The starting design is a 76-residue helical minibinder that lays its second and fourth helices against HisH, a subunit of imidazole glycerol phosphate synthase from Myxococcota. All structures and binding effects described here are inferred by computation, not observed.

Target sequence: MARELTLVDAGHGNLESVERAFVQVGASVKMSNDPDAIARSRMVVLAGQGVFGPAVGRIVEGALGEALRMVIQRGDPFLGISIGMQLLFDGSQESDGVEGLHVLPGRCKRFPGDMVLREREHERRMKVPHMGWNNVEPSGEHYYFVHSYYVEPDRQSDVMWTAKYANIVFAAAVNRDNVYGCQFHPEKSQQAGLRFLRAFLLGGKAG

Starting binder: MTLKEMVEELARMLRELAEAPEEEKEDLIDDLHDFLYETFFNMDAIYDNMSEEGKRLFDEFADENPEYSPLRPFYQ

Co-folded model of the target and the binder:
């Protein structure tokens, strides 16, 4: 079976950690921003950086976005990590009026800036951005999260895992057919993250 | 910000936290939280370019605040 994947390199950030994590679990990784190469790829990973609006401009609009849609519509495995998950949806409060890929229905919403969690005799202020380890349901496993916005999927059937931050339950991972998304950073989630990437790599066979 | 500026600023913030009285630490950690979010995608390079003292301070900070430990390069 082919274990080759294309990691989208849209010109921002340091994708070395994602590349290394996938190599560690047995992938052959090609980094590319060439729409033609991406359109021919049989397994694609999108790990973006930055604010939703500029990410749409770099990734969703134009030939690159067309290539991503072609891969997804063809039924080939696709994983969006962090901003890459959010870009699968319709839009975000982070950048009003900007349209995502519209692969999955839903929109991103910001965590309130003044959340407080009351635990027994203590009150703990919950920081935004959400940055740290958090467990997902149903497994209880911990993954590393770094985000101020979370997706509210319109279809509950698209939600694979949930996590809770303060009193907000949000989609930690999504899946529909060949499309996967995770809000956490598996490349920073140690062994649990590596298991997640390996499961994608092995279970995401092209149909 | 340049990589050099990010390295110097993180080291400065960590020294300030290490030397602060306990009642000031929460606010300093809040500042670090925001800085580390802004520099998240640079953290491998930042950590690799910190002095040995800087790395030690970050490691101590992460020991006391484990939510930040994954910001160190995974491939050490």
């Amino acid at each position: 079976m082919a274990r080759e994947l294309t990691l989208v390199d849209a010109g921002h950030g340091n994708l070395e950690s994602v590349e290394r994590a996938f190599v560690q679990v047995g992938a052959s990784v090609k980094m590319s921003n060439d729409p033609d190469a991406i359109a021919r790829s049989r397994m694609v990973v999108l790990a973006g950086q930055g604010v939703f609006g500029p990410a749409v401009g770099r990734i969703v609009e134009g030939a690159l976005g067309e290539a991503l849609r072609m891969v997804i519509q063809r039924g080939d495995p696709f994983l969006g990590i962090s901003i890459g998950m959010q870009l699968l949806f319709d839009g975000s409060q982070e950048s009003d009026g900007v349209e995502g890929l519209h692969v999955l229905p839903g929109r991103c919403k910001r965590f309130p800036g003044d959340m407080v969690l009351r635990e027994r005799e203590h009150e703990r202020r919950m920081k935004v951005p959400h940055m740290g380890w958090n467990n997902v349901e149903p497994s209880g496993e911990h993954y590393y999260f770094v985000h101020s916005y979370y997706v509210e999927p319109d279809r509950q059937s698209d939600v694979m895992w949930t996590a809770k931050y303060a009193n907000i339950v949000f989609a930690a991972a999504v899946n529909r057919d060949n499309v996967y998304g995770c809000q956490f950073h598996p490349e920073k989630s140690q062994q649990a993250g590596l298991r997640f990437l390996r499961a994608f790599l092995l279970g995401g066979k092209a149909g | 910000m340049t990589l050099k500026e990010m390295v110097e600023e993180l080291a400065r913030m960590l020294r300030e936290l290490a030397e602060a009285p306990e009642e000031e630490k929460e606010d300093l950690i809040d500042d670090l939280h925001d800085f580390l979010y802004e520099t998240f995608f640079n953290m491998d390079a930042i950590y690799d370019n910190m002095s040995e003292e800087g790395k030690r301070l970050f490691d101590e900070f992460a020991d006391e605040n484990p939510e930040y430990s994954p910001l160190r390069p995974f491939y050490q």

Along binder helix 2, Glu26 and Asp30 form salt bridges, His33, Leu36 and Tyr37 gather around target Met131, Phe40 and Phe41 meet target His185, and Asp44 pairs with target Lys188. Helix 4 rests against target Met131, Trp133 and Tyr144. Each mutant is built from and compared with the template, the best design so far. Swapped residues always belong to the binder.

The first mutant has leucine in place of His33, phenylalanine in place of Glu67 and asparagine in place of Phe74, and predicted binding gets worse. No reliable model of the complex emerges. Leucine cannot reproduce the histidine's hydrogen bond to the backbone of target Pro129, which may contribute.

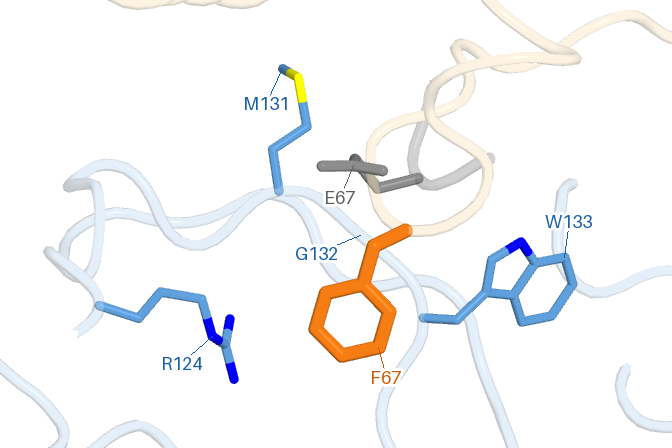
Phenylalanine (orange) in place of Glu67 (gray), overlaid on the template's pose, with target Met131, Gly132 and Trp133 (blue). In every panel, a dashed line is a polar contact in that particular model; the text goes by what most predictions agree on, which may be fewer bonds.

Where leucine stands in place of Phe41, methionine in place of Pro70 and aspartate in place of Arg72, computed affinity is roughly preserved. Leu41 trades target His185 for Gly13 and Asn14. Met70 gives up the proline's packing against target Trp133 and Tyr144, while Asp72 reaches target Trp133 and Gln190. Gains and losses may cancel, and the template stays.

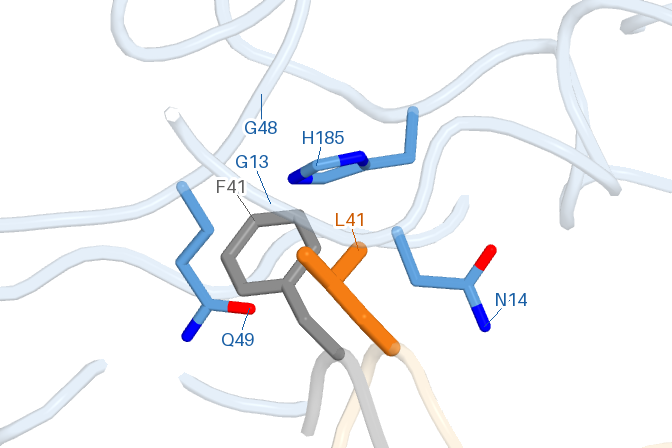
Leucine in place of Phe41, with target Gly13, Asn14, Gln49 and His185.

With tryptophan in place of both Glu26 and Tyr75, leucine in place of Tyr37 and isoleucine in place of Phe40, the mutant is expected to be an inferior binder. Its placement is uncertain, but it lacks an acid that paired with target Arg125 and two rings that covered target Val146.

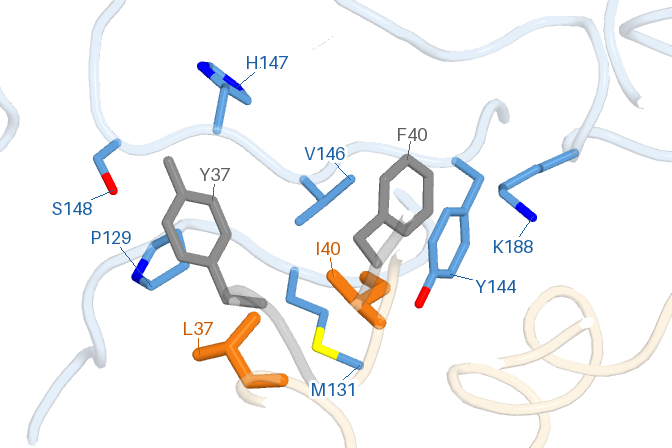
Leucine in place of Tyr37 and isoleucine in place of Phe40, with target Pro129, Met131 and Val146.

Given tyrosine in place of Pro66 and histidine in place of Phe74, the binder is predicted to hold on more loosely than the template. Pro66 only grazed target Trp133, and Phe74 lay against target Gln190. Without a dependable structure, the cause is unclear.

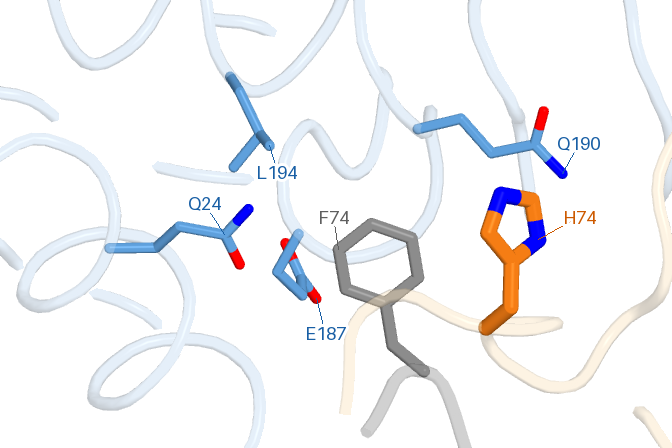
Histidine in place of Phe74, overlaid on the template's pose, with target Glu187 and Gln190.

When it comes to tyrosine in place of Asp30 and phenylalanine in place of Tyr68, modelled binding gets worse. The fit is unresolved, but tyrosine cannot keep the aspartate's salt bridges to target Arg125 and Lys127. The swap at 68, beside target Met131, could also matter.

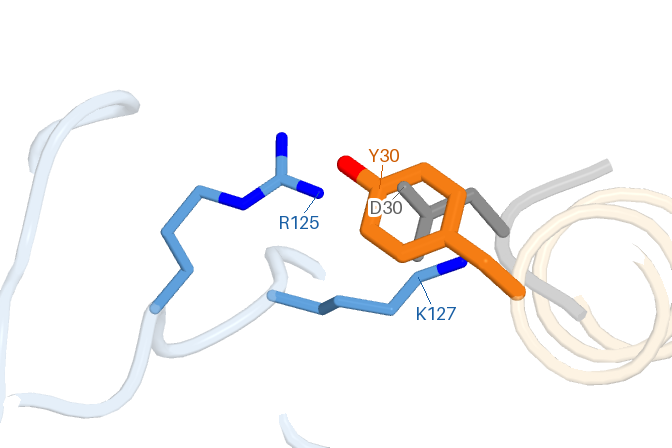
Tyrosine in place of Asp30, with target Arg125 and Lys127.

Where phenylalanine goes in place of Leu36, glutamine in place of Phe41 and serine in place of Phe74, predicted affinity climbs steeply. Phe36 stays against target Met131, while Ser74 makes only glancing contacts. Gln41 leaves target Gln49 and His185 for Gly13, and its backbone hydrogen-bonds to that of target Asn14. Binder Phe40 picks up target Gln49, and Tyr37 adds target His147. Helix 2 may be better seated, though no swap can be credited alone. This mutant becomes the template.

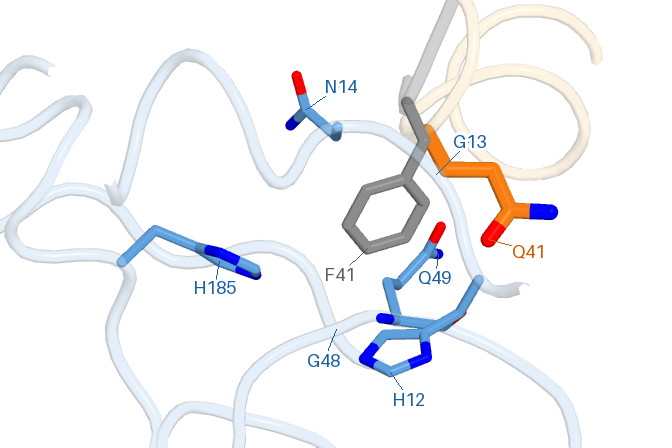
Glutamine in place of Phe41, with target Gly13, Asn14, Gln49 and His185.

With isoleucine in place of both Tyr37 and Glu67, and phenylalanine in place of Arg72, the prediction is a far inferior binder. No trustworthy pose is found. Tyr37 spanned target Pro129, Met131, Val146 and His147, a surface that a short, branched side chain probably cannot cover.

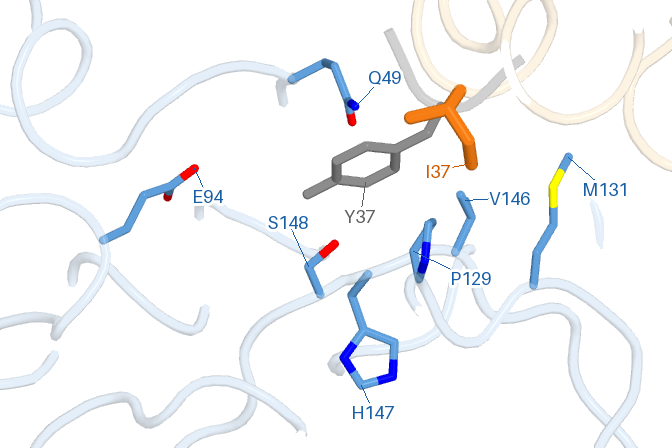
Isoleucine in place of Tyr37, with target Pro129, Met131, Val146 and His147.

After receiving leucine in place of His33 and tryptophan in place of Pro66, the binder is expected to grip far more loosely than the template. Both Leu33 mutants lack a convincing pose, suggesting that the histidine's packing and hydrogen bond at target Pro129 matter, although neither isolates the swap.

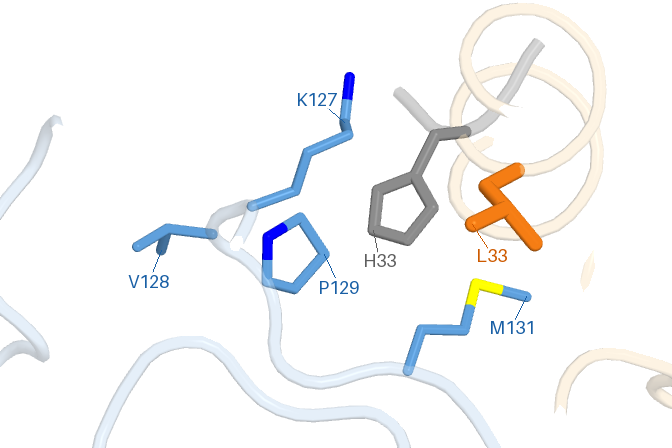
Leucine in place of His33, with target Lys127, Pro129 and Met131.

As for histidine in place of Asp44 and leucine in place of Glu67, computed binding gets much worse. The mutant cannot be placed with confidence. In the template, Asp44 hydrogen-bonds to target Ser17 and pairs with target Arg20 and Lys188, so a largely neutral histidine plausibly forfeits that charge attraction.

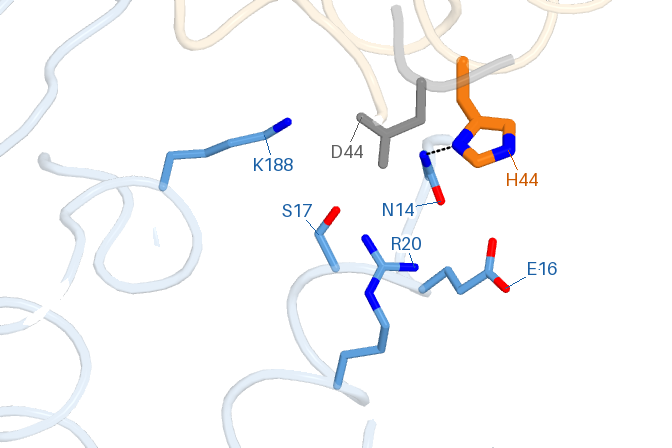
Histidine in place of Asp44, with target Ser17, Arg20 and Lys188.

Where asparagine sits in place of His33, phenylalanine in place of Gln41 and glycine in place of Pro70, modelled affinity falls sharply. Asn33 loses the bond to target Pro129 and only brushes target Lys127 and Met131. Phe41 abandons target Gly13 and Asn14 for Gly48, Gln49 and His185, while Gly70 sheds the proline's packing. Any of these could contribute.

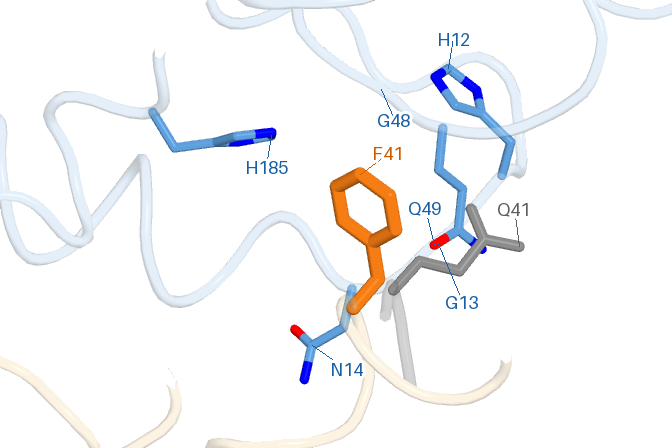
Phenylalanine in place of Gln41, with target Gly13, Asn14, Gln49 and His185.

With glutamine in place of Phe40, arginine in place of Gln41 and phenylalanine in place of Tyr75, a much poorer binder is predicted. Gln40 lacks the ring's contacts with target Val146 and His185, Arg41 hardly engages, and binder Asp44 loses its salt bridges. New packing by Phe75 against target Trp133 and Gln190 apparently cannot compensate.

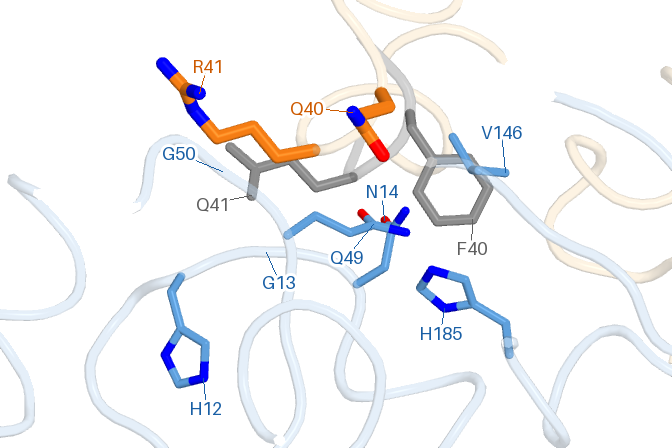
Arginine in place of Gln41 and glutamine in place of Phe40, with target Asn14, Gln49, Val146 and His185.

After taking glutamine in place of Met13, glutamate in place of His33, tyrosine in place of Phe40 and methionine in place of Pro70, the binder has a far looser computed hold than the template. Its pose is undetermined. Binder Met13 had no steady target contact, so its swap might act through the fold, while the others all alter interface packing.

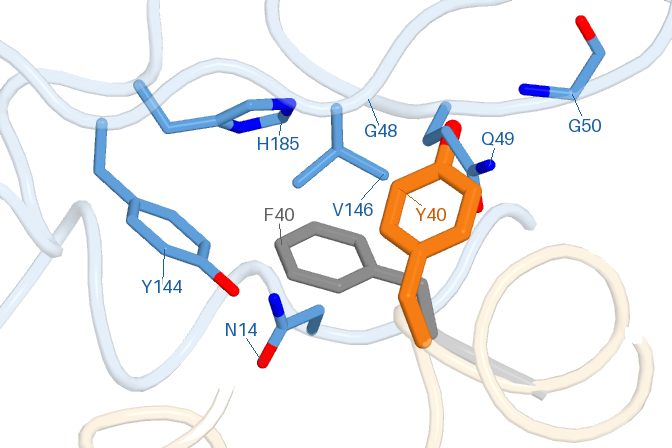
Tyrosine in place of Phe40, overlaid on the template's pose, with target Gln49, Val146 and His185.

When it comes to glutamate in place of both Ile29 and Ser74, and leucine in place of Pro70, predicted binding gets far worse. Neither glutamate finds a salt bridge, and Leu70 keeps target Trp133 but loses Tyr144 and Lys188. The binder shifts, parting Tyr37 from target Met131 and Gln41 from target Gly13, so the cost may be spread across the interface.

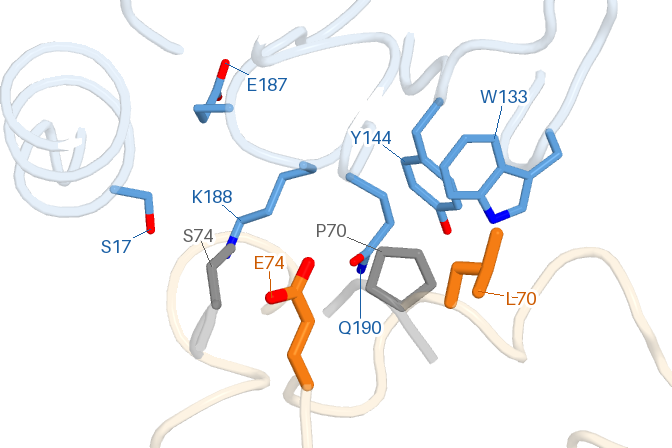
Leucine in place of Pro70 and glutamate in place of Ser74, with target Trp133, Tyr144, Glu187 and Lys188.

Where aspartate comes in place of Gln41 and glycine in place of Pro70, expected affinity climbs. Asp41 hydrogen-bonds to the backbone of target Gly13 and Asn14, and carboxylates are good partners for exposed backbone NH groups. Gly70 makes little contact, but binder Ser69 gains a hydrogen bond to target Trp133, and Leu71 meets target Tyr144. Glycine is therefore unlikely to explain, by itself, the earlier fall alongside Asn33 and Phe41. Both swaps enter the template.

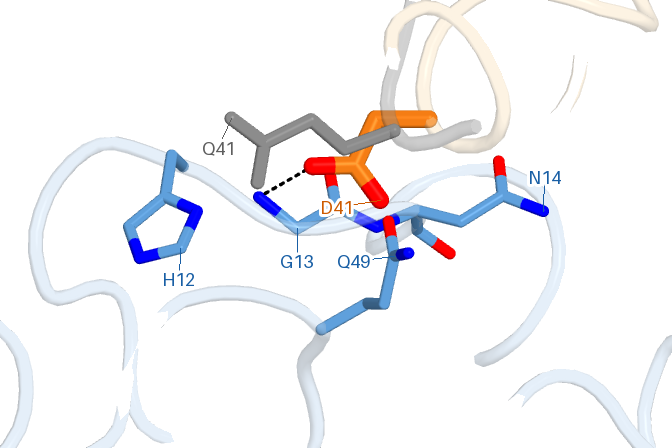
Aspartate in place of Gln41, with target His12, Gly13, Asn14 and Gln49.

With lysine in place of Glu26, aspartate in place of Phe36, valine in place of Tyr37 and tyrosine in place of Leu71, the mutant is modelled as a far inferior binder. No clear pose results. Lysine may repel target Arg125, aspartate is a poor match for nonpolar target Met131, and valine probably cannot span target Pro129 and Val146.

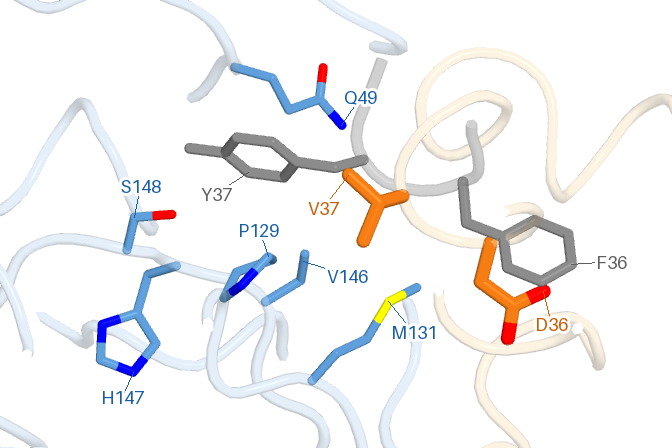
Valine in place of Tyr37 and aspartate in place of Phe36, with target Pro129, Met131 and Val146.

Given phenylalanine in place of Tyr37, valine in place of Thr39, glutamine in place of Asp41 and leucine in place of Tyr75, the binder is predicted to hold on more tightly than the template. Phe37 keeps the backbone hydrogen bond to target Gln49 and covers target Pro129, Met131 and Val146, so the hydroxyl seems dispensable. Gln41 lies against target Gly13, Asn14 and Gln49, binder Asn42 gains a hydrogen bond to target Asn14, and Phe40 reaches target Tyr144. Val39 and Leu75 have no lasting target contacts, leaving their role unexplained. All four swaps are kept.

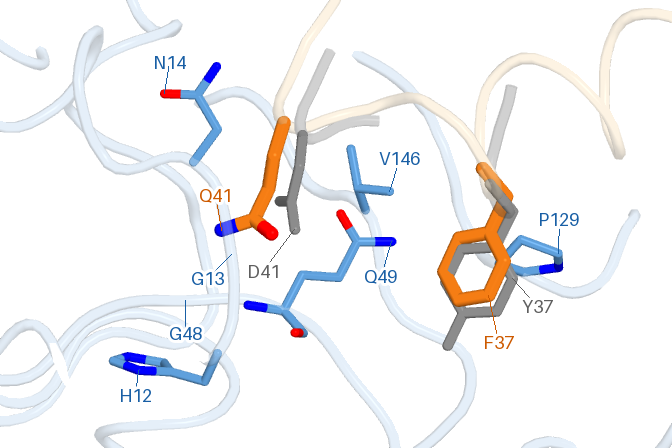
Phenylalanine in place of Tyr37 and glutamine in place of Asp41, with target Gly13, Asn14, Gln49, Pro129 and Val146.

This last mutant is the best overall, with predicted binding far better than that of the starting design. It carries forward Phe36, Phe37, Val39, Gln41, Gly70, Ser74 and Leu75.

Final binder: MTLKEMVEELARMLRELAEAPEEEKEDLIDDLHDFFFEVFQNMDAIYDNMSEEGKRLFDEFADENPEYSGLRPSLQ

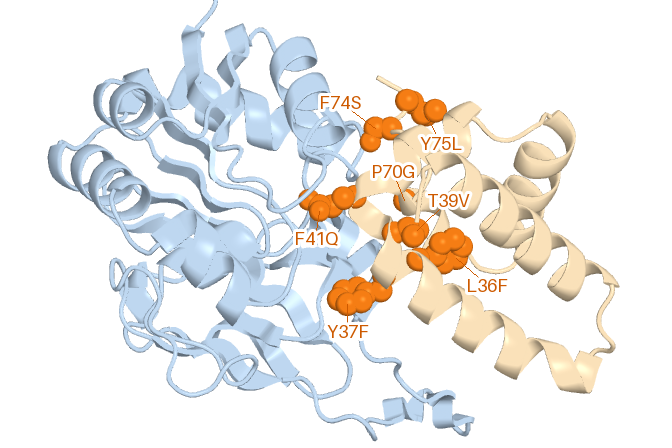
The final complex, with the target pale blue, the binder pale orange and side chains that differ from the start as orange spheres.

The predictions favor an aromatic core on binder helix 2: Phe36 and Phe37 against target Met131, Phe40 over target Val146 and His185, and His33 both packing and hydrogen-bonding at target Pro129. Acids flank this core, with Asp30 facing target Arg125 and Lys127 and Asp44 facing target Lys188. At binder position 41, glutamine or aspartate suits the target's Gly13–Asn14 loop. Small residues are accommodated at 70 and 74, while Ser69 and Leu71 engage target Trp133 and Tyr144.

Because every swap comes with others, the warnings are provisional. The predictions disfavor designs that replace His33 or Phe40, remove either flanking aspartate, put an aliphatic side chain at 37, or bring an acid to 36 or arginine to 41.